# Editing an antibody against a DUF211 domain protein

The antibody Fv covered a mixed surface on a DUF211 domain-containing protein from Pseudomonadota. An acidic helix ran beside a patch of leucine, proline and arginine, with strands and loops bearing exposed histidines nearby.

Target sequence: MIKLTRLVLDVLKPHQPNSYAFATRLAEVKPGLVVNLMVVEMDEHTHTIQLEIVGSDIPLDEIEDAINELGGSLHSIDEVQVENTTDDSSVGDA

Starting antibody: VH: QVQLVQSGAEVKKPGASVKVSCKAFGYTFTSYNMHWVRQAPGQGLEWVGWIVPKYGYTNYAQKFQGRVTMTRDTSISTAYMELSRLRSDDTAVYYCARQDIRNQYFGIWGQGTMVTVSS VL: DIQMTQSPSSVSASVGDRVTIACRASESIRKGLNWYQQRPGKAPQLLIYAASTLASGVPSRFSGSGSGTDFTLTINSLQPEDFATYYCQQSHDPFATFGGGTKLEIK

The predicted pose of the binder on its target:
């Protein structure tokens, strides 16, 4: 089973929400996500940020939707880490 | 049938305020951002700002900072734009537009609300 | 702010003609360029997004091209319903900006 375990994203974020709220809302997409946000550059209306997202099965489409919903603009996916695991969820439930 | 329905035309005097409503039908209101765009008679489209309905975050064009307030009521799927200290050059049709979540275009527009500011 | 410059501001053409409208961004917006059609008295309608992708239901006589700073909208074989005003809009920066518009008039 191929699972997405780490992303690094280049995002243009508006001033609202602030960085803490932006990262918080992204972490709320799924339990177990770890979101690190670094401000790379500050412009008049926006910040260029780097997001690092780590998890056991990151829902990429939901992350992109959340970024857009928060008024951010995803400019590139700079790093992707995937894992080919035999860990079936039915095995893990016991 | 996704649709945005705006409140009716308004006539105001300079110095007054106007509040335009935009009611959403046929989709989950909190899943899409709502933008406001205006058009003065015979002129082009001018972007005013947007609201994130899920959380209420707002961002406004610099020209309107301090005069515009965008709000929403999620219980009735309605967005609002209030413009204060009206001037004659605020006379325009005001549109609400739903932003596509994936591709960021304005795919669904309200019918427009004419706001006339005359002394 | 990203400035969007459209040219020409108006064009006269006949049914069946081919028309090209240009849009230039003040800095690279990659493919983040949308085109809208507005008929008199109506709200704008999306024609093209991501520079070249036709919106659902848009006739194939419309096409878009470009990336970076220079973009074009082309209408092949104009129809009577195509006489309208056309706007470009950048979606690269969350603070949207529109071009000044191009009015397409019947000759």
């Amino acid at each position: 089973m191929i699972k997405l375990t780490r992303l690094v994203l280049d995002v243009l974020k508006p001033h609202q929400p602030n960085s803490y709220a932006f990262a918080t809302r992204l972490a709320e997409v799924k339990p177990g996500l770890v979101v690190n946000l670094m401000v790379v550059e500050m412009d008049e209306h926006t910040h260029t940020i780097q997001l690092e997202i780590v998890g056991s099965d990151i829902p990429l489409d939901e992350i992109e939707d959340a970024i857009n919903e928060l008024g951010g603009s995803l400019h590139s996916i700079d790093e992707v880490q995937v894992e080919n695991t035999t860990d079936d969820s039915s095995v893990g439930d016991a | 049938q996704v649709q945005l329905v705006q409140s009716g035309a308004e006539v105001k005097k300079p110095g007054a305020s106007v509040k335009v409503s935009c009611k959403a039908f046929g989709y989950t209101f909190t899943s899409y951002n709502m933008h406001w765009v205006r058009q003065a008679p015979g002129q082009g489209l001018e972007w005013v700002g947007w609201i994130v309905p899920k959380y209420g975050y707002t961002n406004y064009a610099q020209k309107f900072q301090g005069r515009v307030t965008m709000t929403r009521d999620t219980s009735i799927s309605t967005a609002y734009m209030e413009l204060s200290r009206l001037r004659s050059d605020d006379t325009a049709v005001y549109y609400c537009a739903r932003q596509d979540i994936r591709n960021q275009y304005f795919g669904i527009w309200g019918q427009g609300t004419m706001v006339t500011v005359s002394s | 702010d990203i400035q969007m410059t459209q040219s020409p501001s108006s064009v006269s053409a006949s049914v069946g003609d081919r028309v090209t409208i240009a849009c230039r961004a003040s800095e690279s917006i990659r493919k983040g360029l949308n085109w809208y059609q507005q008929r008199p008295g109506k709200a704008p309608q999306l024609l093209i997004y991501a520079a070249s992708t036709l919106a659902s239901g848009v006739p194939s006589r419309f096409s878009g091209s470009g990336s970076g700073t220079d973009f074009t909208l082309t209408i092949n074989s104009l129809q009577p319903e195509d006489f309208a005003t056309y706007y470009c809009q950048q979606s690269h920066d969350p603070f949207a900006t529109f071009g000044g518009g191009t009015k397409l008039e019947i000759k």

All structures and outcomes described here were computed, not measured. Numbering is sequential along each chain. Antibody residues are marked heavy or light, and unmarked residues belong to the target.

At the start, the heavy chain met the acidic helix at D61, D65, N68 and E69, and laid two tyrosines over the patch formed by P17, R25 and L70. The light chain covered L12, H45, T46, S73 and H75. Each candidate was made from the best design so far, called the parent, and compared with it.

## Candidate 1: heavy Y57N, heavy R102P, light S91R

The heavy edits were Y to N at position 57 and R to P at position 102, joined by light S to R at position 91. Heavy Y57 had rested on P17 and L70 and hydrogen-bonded to R25, heavy R102 had paired with D61 and D65, and light S91 had grazed S73.

Predicted binding was greatly reduced, and the parent stayed. No reliable pose emerged, but losing both aromatic packing and salt bridges was a plausible cause.

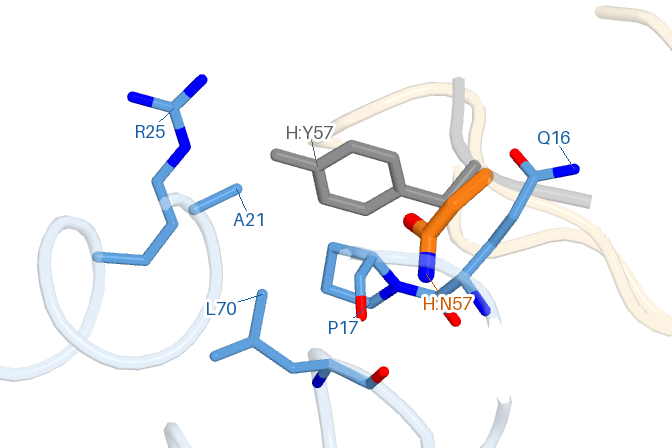
Heavy Y to N at position 57 is overlaid on the parent's pose near P17, R25 and L70, with the old side chain gray, the new orange and target residues blue. These views use one predicted model apiece and draw its polar contacts as dashes; the discussion ignores those that don't recur across predictions.

## Candidate 2: heavy Y57I, light R30Y, light D93I

Heavy Y to I at position 57 accompanied light R to Y at position 30 and light D to I at position 93. The tyrosine had contacted P17, R25 and L70, the arginine H75, and the aspartate L12.

The predicted effect was strongly negative, and the edits were dropped. The antibody could not be placed with confidence. Isoleucine may have been a poor substitute for a flat, hydrogen-bonding ring, although its effect was not isolated.

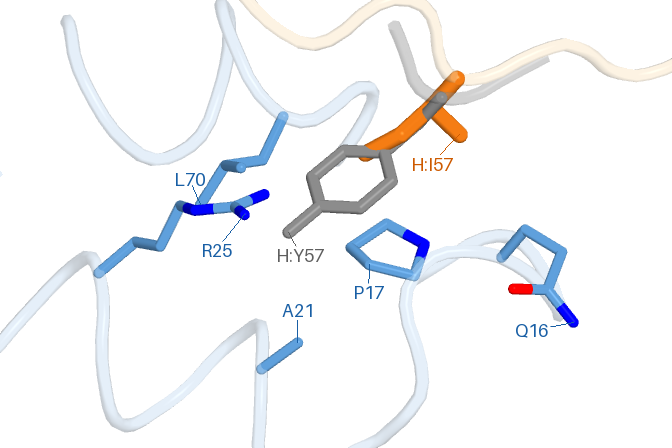
Heavy Y to I at position 57 is shown beside P17, R25 and L70.

## Candidate 3: heavy S31N, heavy Y55R, light S91G

This candidate combined heavy S to N at position 31, heavy Y to R at position 55 and light S to G at position 91. The serines had only brushed E69 and S73, respectively, whereas heavy Y55 had lain against R25 and L70.

The set was predicted to diminish binding sharply and was discarded. No dependable structure resulted, though the new arginine might have repelled R25.

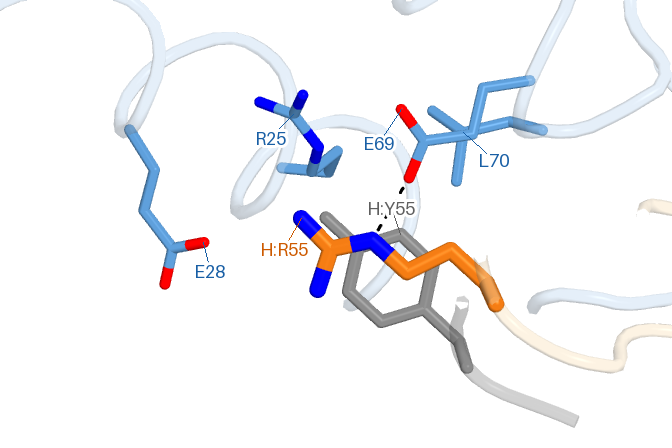
Heavy Y to R at position 55 appears with R25, E28, E69 and L70.

## Candidate 4: heavy T30K

The single edit was heavy T to K at position 30, where the CDR-H1 threonine had scarcely reached E69.

Predicted binding was essentially unchanged, so the parent remained. Lysine made equally marginal contact, suggesting that its charge sat too far out to be useful.

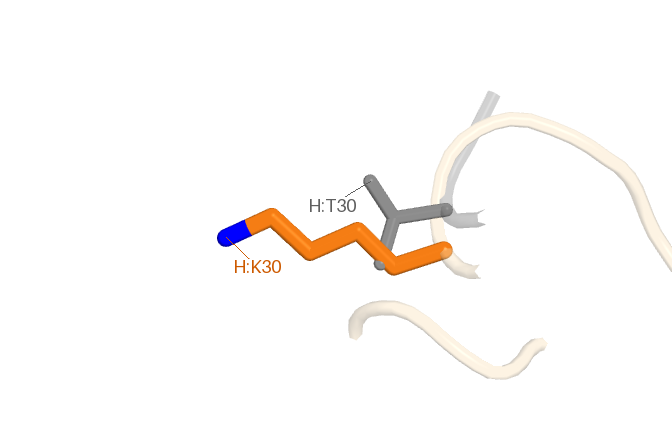
Heavy T to K at position 30 is shown with no target residue close enough to draw.

## Candidate 5: heavy K54R

In CDR-H2, heavy K to R at position 54 replaced a lysine that had leaned on E69 and formed a salt bridge with it.

Predicted binding improved, and this candidate became the parent. Arginine kept the salt bridge without the packing. Elsewhere, heavy N59 gained contact with P14, while heavy V52 lost L70 and heavy R102 lost D61. Arginine's broad guanidinium group may have met the E69 carboxylate with better geometry.

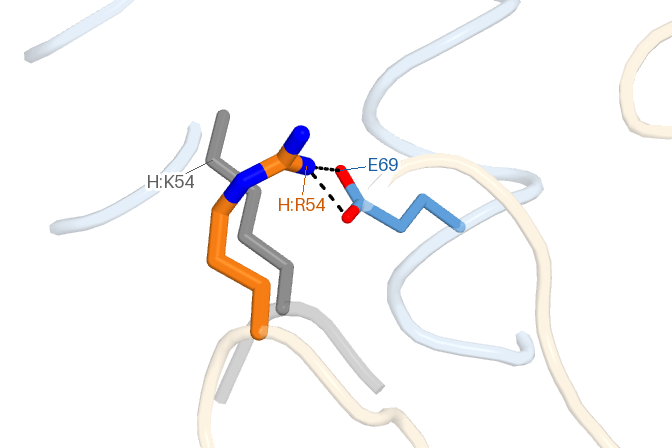
Heavy K to R at position 54 is drawn next to E69.

## Candidate 6: heavy I101G

Heavy I to G at position 101 altered CDR-H3. The isoleucine had pressed against D65 while its backbone hydrogen-bonded to N68.

The predicted effect was negative, and isoleucine was retained. Glycine preserved the backbone bond but lost the packing, and heavy Q104 no longer rested on N68. New bonds from heavy Q99 to N68 and heavy R102 to D61 apparently did not compensate for the missing bulk or a more flexible loop.

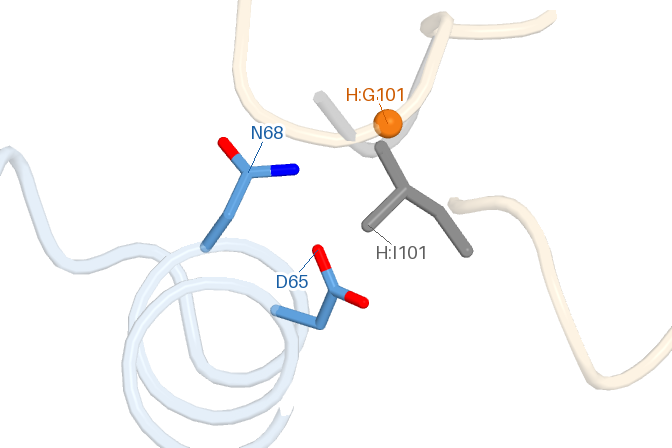
Heavy I to G at position 101 is shown with D65 and N68.

## Candidate 7: heavy Y55Q, heavy I101A, light R30N

The edits were heavy Y to Q at position 55, heavy I to A at position 101 and light R to N at position 30. The tyrosine had covered R25 and L70, the isoleucine had met D65 and N68, and the arginine had engaged H75.

Predicted binding was severely reduced, leaving the parent in place. Without a trustworthy pose, the cause could only be guessed: smaller side chains may have thinned the packing across the interface.

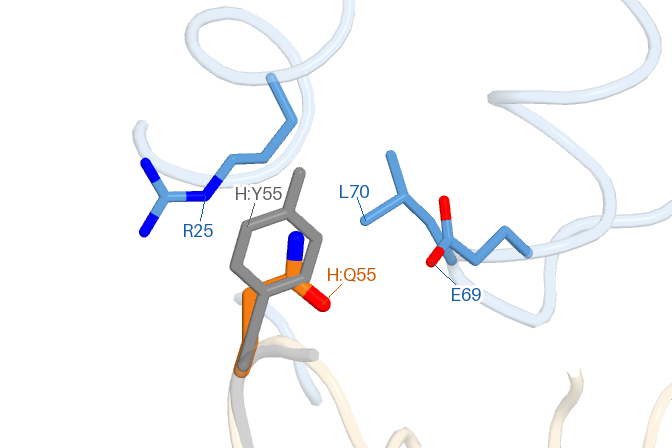
Heavy Y to Q at position 55 is overlaid on the parent's pose near R25, E69 and L70.

## Candidate 8: heavy N33Q, heavy R102G, light S91T

Heavy N to Q at position 33 came with heavy R to G at position 102 and light S to T at position 91. Heavy N33 had touched E69 and bonded to its backbone, heavy R102 had paired with D65, and light S91 had skimmed S73.

These edits were predicted to diminish binding greatly and were not kept. Heavy Q33 held E69 and added a bond to the N68 backbone, while light T91 remained peripheral. Heavy G102 lost the salt bridge, making it the likeliest, though unproven, cause.

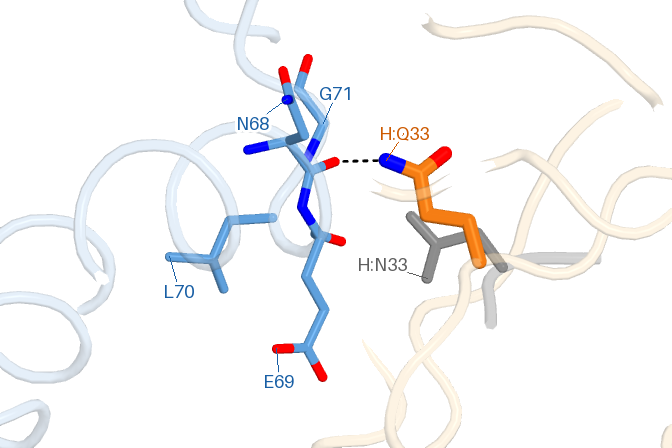
Heavy N to Q at position 33 appears beside N68, E69, L70 and G71.

## Candidate 9: heavy R102N

Heavy R to N at position 102 exchanged the salt-bridge partner of D65 for a neutral amide.

Predicted binding was reduced, and the parent stood. Asparagine hardly reached D65 or N68, and heavy Q104 traded its N68 packing for a bond to the G72 backbone. This isolated edit suggested that D65 favored a long, positive partner.

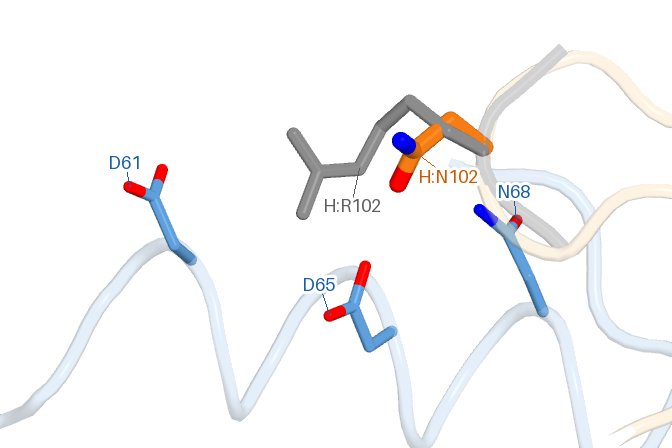
Heavy R to N at position 102 is shown with D61, D65 and N68.

## Candidate 10: heavy V52N, heavy R102K, heavy Q104K

The heavy chain received V to N at position 52, R to K at position 102 and Q to K at position 104. The old residues had, respectively, rested against E69, paired with D65 and lain on N68.

The combination was predicted to boost binding and became the parent. Heavy N52 hydrogen-bonded to the E69 backbone, heavy K102 preserved the salt bridge, and heavy K104 kept N68 while bonding to S73 and the G72 backbone. Some packing shifted elsewhere, and heavy T58 and Q62 gained bonds to Q16 and H45, respectively. The richer polar network probably helped, but no single edit could be credited.

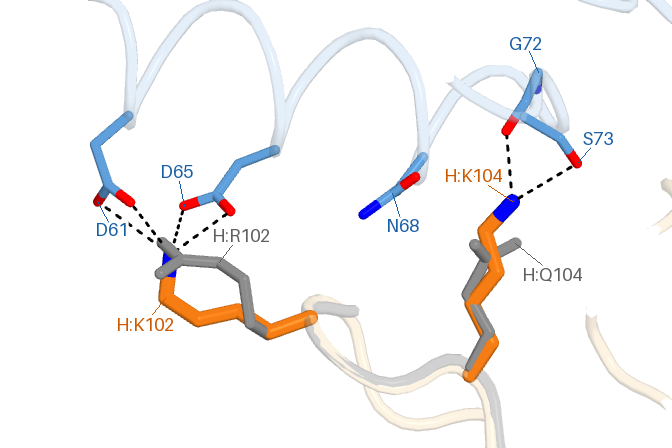
Heavy Q to K at position 104 and R to K at position 102 appear with D65, N68, G72 and S73.

## Candidate 11: light H92Y

In CDR-L3, light H to Y at position 92 replaced a residue whose ring had met H75 and whose backbone had bonded to S73.

The predicted effect was about neutral, and histidine stayed. Tyrosine kept both contacts and added hydrogen bonds to H75, so the contacts did not explain the absence of a gain.

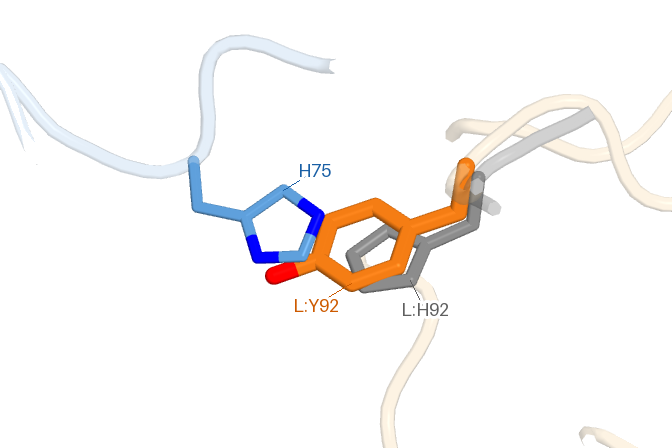
Light H to Y at position 92 is drawn beside H75.

## Candidate 12: heavy Y55H, heavy I101L, light F95L

This candidate carried heavy Y to H at position 55, heavy I to L at position 101 and light F to L at position 95. The tyrosine had touched R25 and L70, the isoleucine D65 and N68, and the phenylalanine H45 and T46.

The predicted effect was negative, and the parent was kept. Heavy L101 spread onto E69, but heavy H55 lost L70 and light L95 lost T46. The larger aromatic rings may have spanned their sites better.

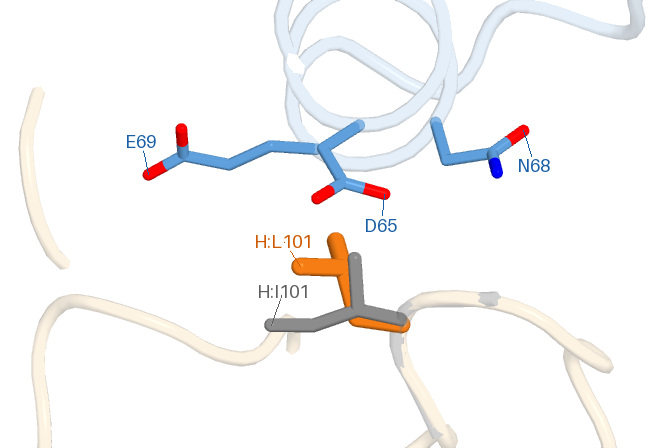
Heavy I to L at position 101 is shown against D65, N68 and E69.

## Candidate 13: heavy N33D, heavy Y57R, light D93L

Heavy N to D at position 33 was combined with heavy Y to R at position 57 and light D to L at position 93. The asparagine had bonded to the E69 backbone, the tyrosine had engaged P17, R25 and L70, and the aspartate had grazed L12 and S73.

Predicted binding was sharply reduced, and nothing was carried forward. The pose was uncertain, but repulsion was plausible: heavy D33 would have faced E69, and heavy R57 would have faced R25.

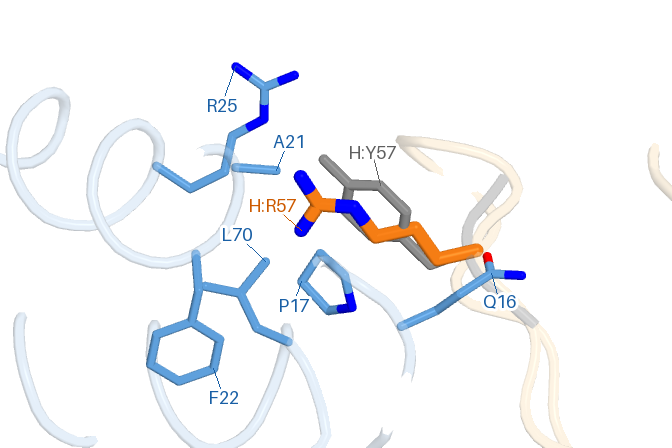
Heavy Y to R at position 57 is overlaid on the parent's pose near P17, R25 and L70.

## Candidate 14: heavy N33I, heavy N52Y, light H92P

The edits were heavy N to I at position 33, heavy N to Y at position 52 and light H to P at position 92. Both asparagines had hydrogen-bonded to the E69 backbone, and the histidine had contacted S73 and H75.

With a strongly negative predicted effect, the candidate was set aside. Heavy I33 and Y52 lay against E69 without those bonds, and light P92 kept S73 but lost H75. Covering polar backbone without supplying a hydrogen-bond partner may have contributed.

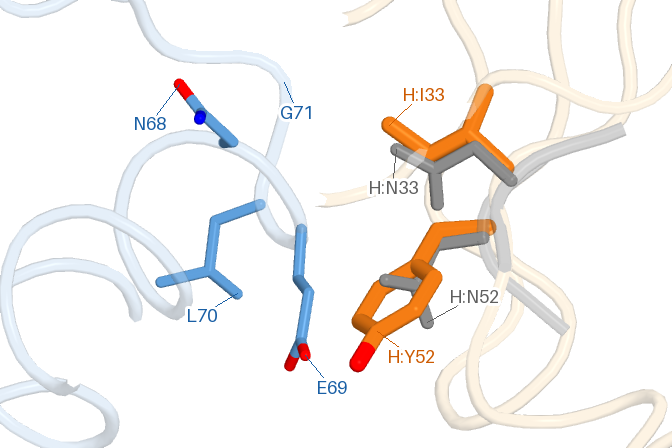
Heavy N to I at position 33 and N to Y at position 52 appear near N68, E69, L70 and G71.

## Candidate 15: heavy Y57F, heavy K102R, light P94V

Heavy Y to F at position 57 joined heavy K to R at position 102 and light P to V at position 94. The tyrosine had covered P17 and L70 and bonded to R25, the lysine had paired with D65, and the proline had nestled among L12, P14 and T46.

Together they were predicted to diminish binding, so the parent remained. Heavy R102 kept the salt bridge, and heavy F57 and light V94 both packed more widely. However, hydrogen bonds from heavy position 57 to R25 and heavy K104 to S73 disappeared, perhaps outweighing that packing.

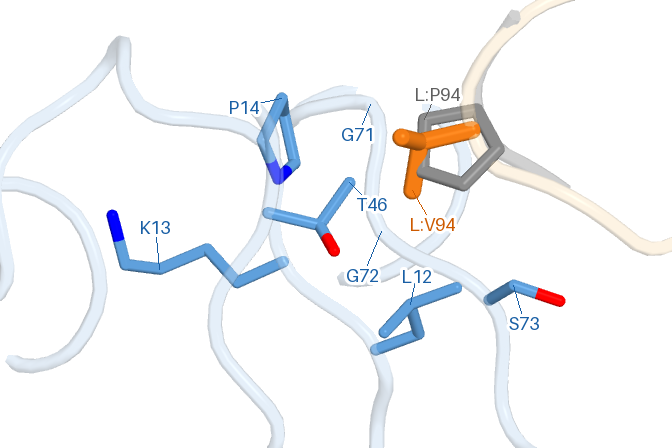
Light P to V at position 94 is shown among L12, K13, P14, T46 and G72.

## Candidate 16: heavy T30Q, light R30Q, light P94A

Heavy T to Q at position 30 accompanied light R to Q at position 30 and light P to A at position 94. The threonine had brushed E69, the arginine had bonded to the H75 backbone, and the proline had touched L12, P14 and T46.

Predicted binding was about unchanged, and the edits were not adopted. Both glutamines made only glancing contact, and light A94 retained just P14. The lost light-chain contacts therefore seemed dispensable in this combination.

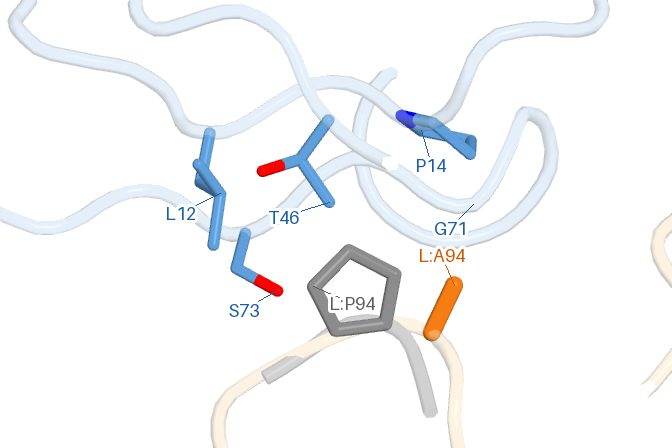
Light P to A at position 94 appears with L12, P14 and T46.

## Candidate 17: heavy W50P, light S91T, light A96T

Heavy W to P at position 50 came with light S to T at position 91 and light A to T at position 96. The tryptophan had rested on L70 and G71, while neither light residue had consistently touched the target.

Predicted binding improved, and all three edits were kept. Heavy P50 and light T96 made no lasting target contact, and light T91 only grazed S73. Heavy Y57 and N59 gained packing against Q16. The edited residues' own contacts did not explain the gain, though the surrounding loops may have settled more favorably.

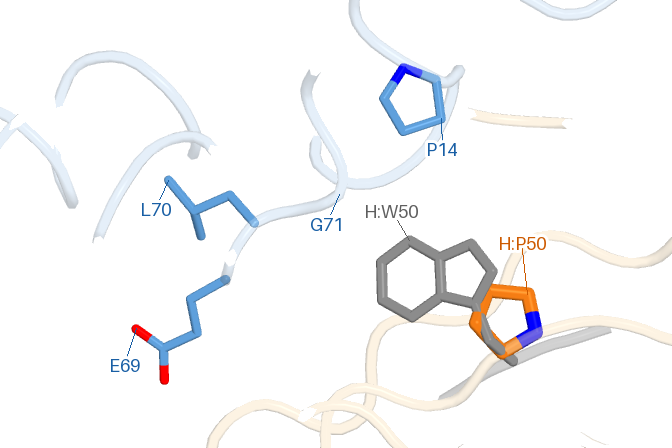
Heavy W to P at position 50 is shown with P14, E69, L70 and G71.

## The resulting design

Candidate 17 was the best overall, with a confidently modelled interface and greatly improved predicted binding relative to the start. Its new residues were heavy P50, N52, R54, K102 and K104, and light T91 and T96.

Final antibody: VH: QVQLVQSGAEVKKPGASVKVSCKAFGYTFTSYNMHWVRQAPGQGLEWVGPINPRYGYTNYAQKFQGRVTMTRDTSISTAYMELSRLRSDDTAVYYCARQDIKNKYFGIWGQGTMVTVSS VL: DIQMTQSPSSVSASVGDRVTIACRASESIRKGLNWYQQRPGKAPQLLIYAASTLASGVPSRFSGSGSGTDFTLTINSLQPEDFATYYCQQTHDPFTTFGGGTKLEIK

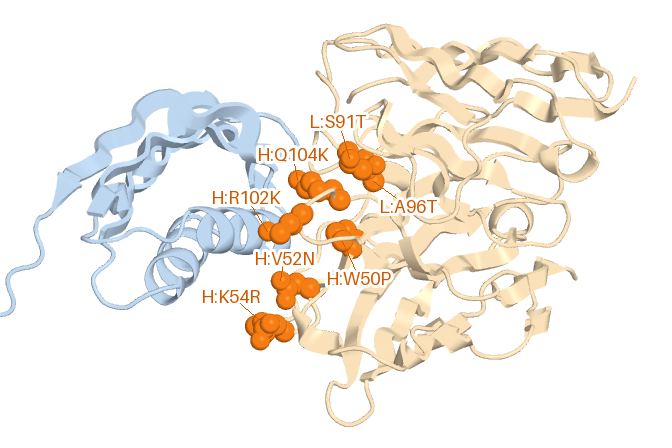
The final complex shows the target in pale blue and the antibody in pale orange, with side chains that differ from the start as orange spheres.

## What the predictions favored

Along the acidic helix, the predictions favored long, positive side chains within reach of a carboxylate: heavy R54 for E69, and lysine or arginine at heavy position 102 for D65. Heavy I101 supplied useful bulk. Hydrogen-bond donors accompanied the better designs, with heavy N33 and N52 meeting the E69 backbone and heavy K104 reaching G72 and S73.

Over P17, R25 and L70, the favored designs kept heavy Y55 and Y57, whose rings offered broad packing, with the latter also bonding to R25. Every candidate that replaced either fared worse, although always alongside other edits. Light H92, P94 and F95 covered the adjoining surface, where tyrosine at light position 92 and alanine at light position 94 were tolerated.

The predictions argued against removing the charge at heavy position 102 or the side chain at heavy position 101. More tentatively, they discouraged placing like charges opposite R25 or E69, shrinking the heavy-chain tyrosines, and trading hydrogen bonds for extra hydrophobic contact.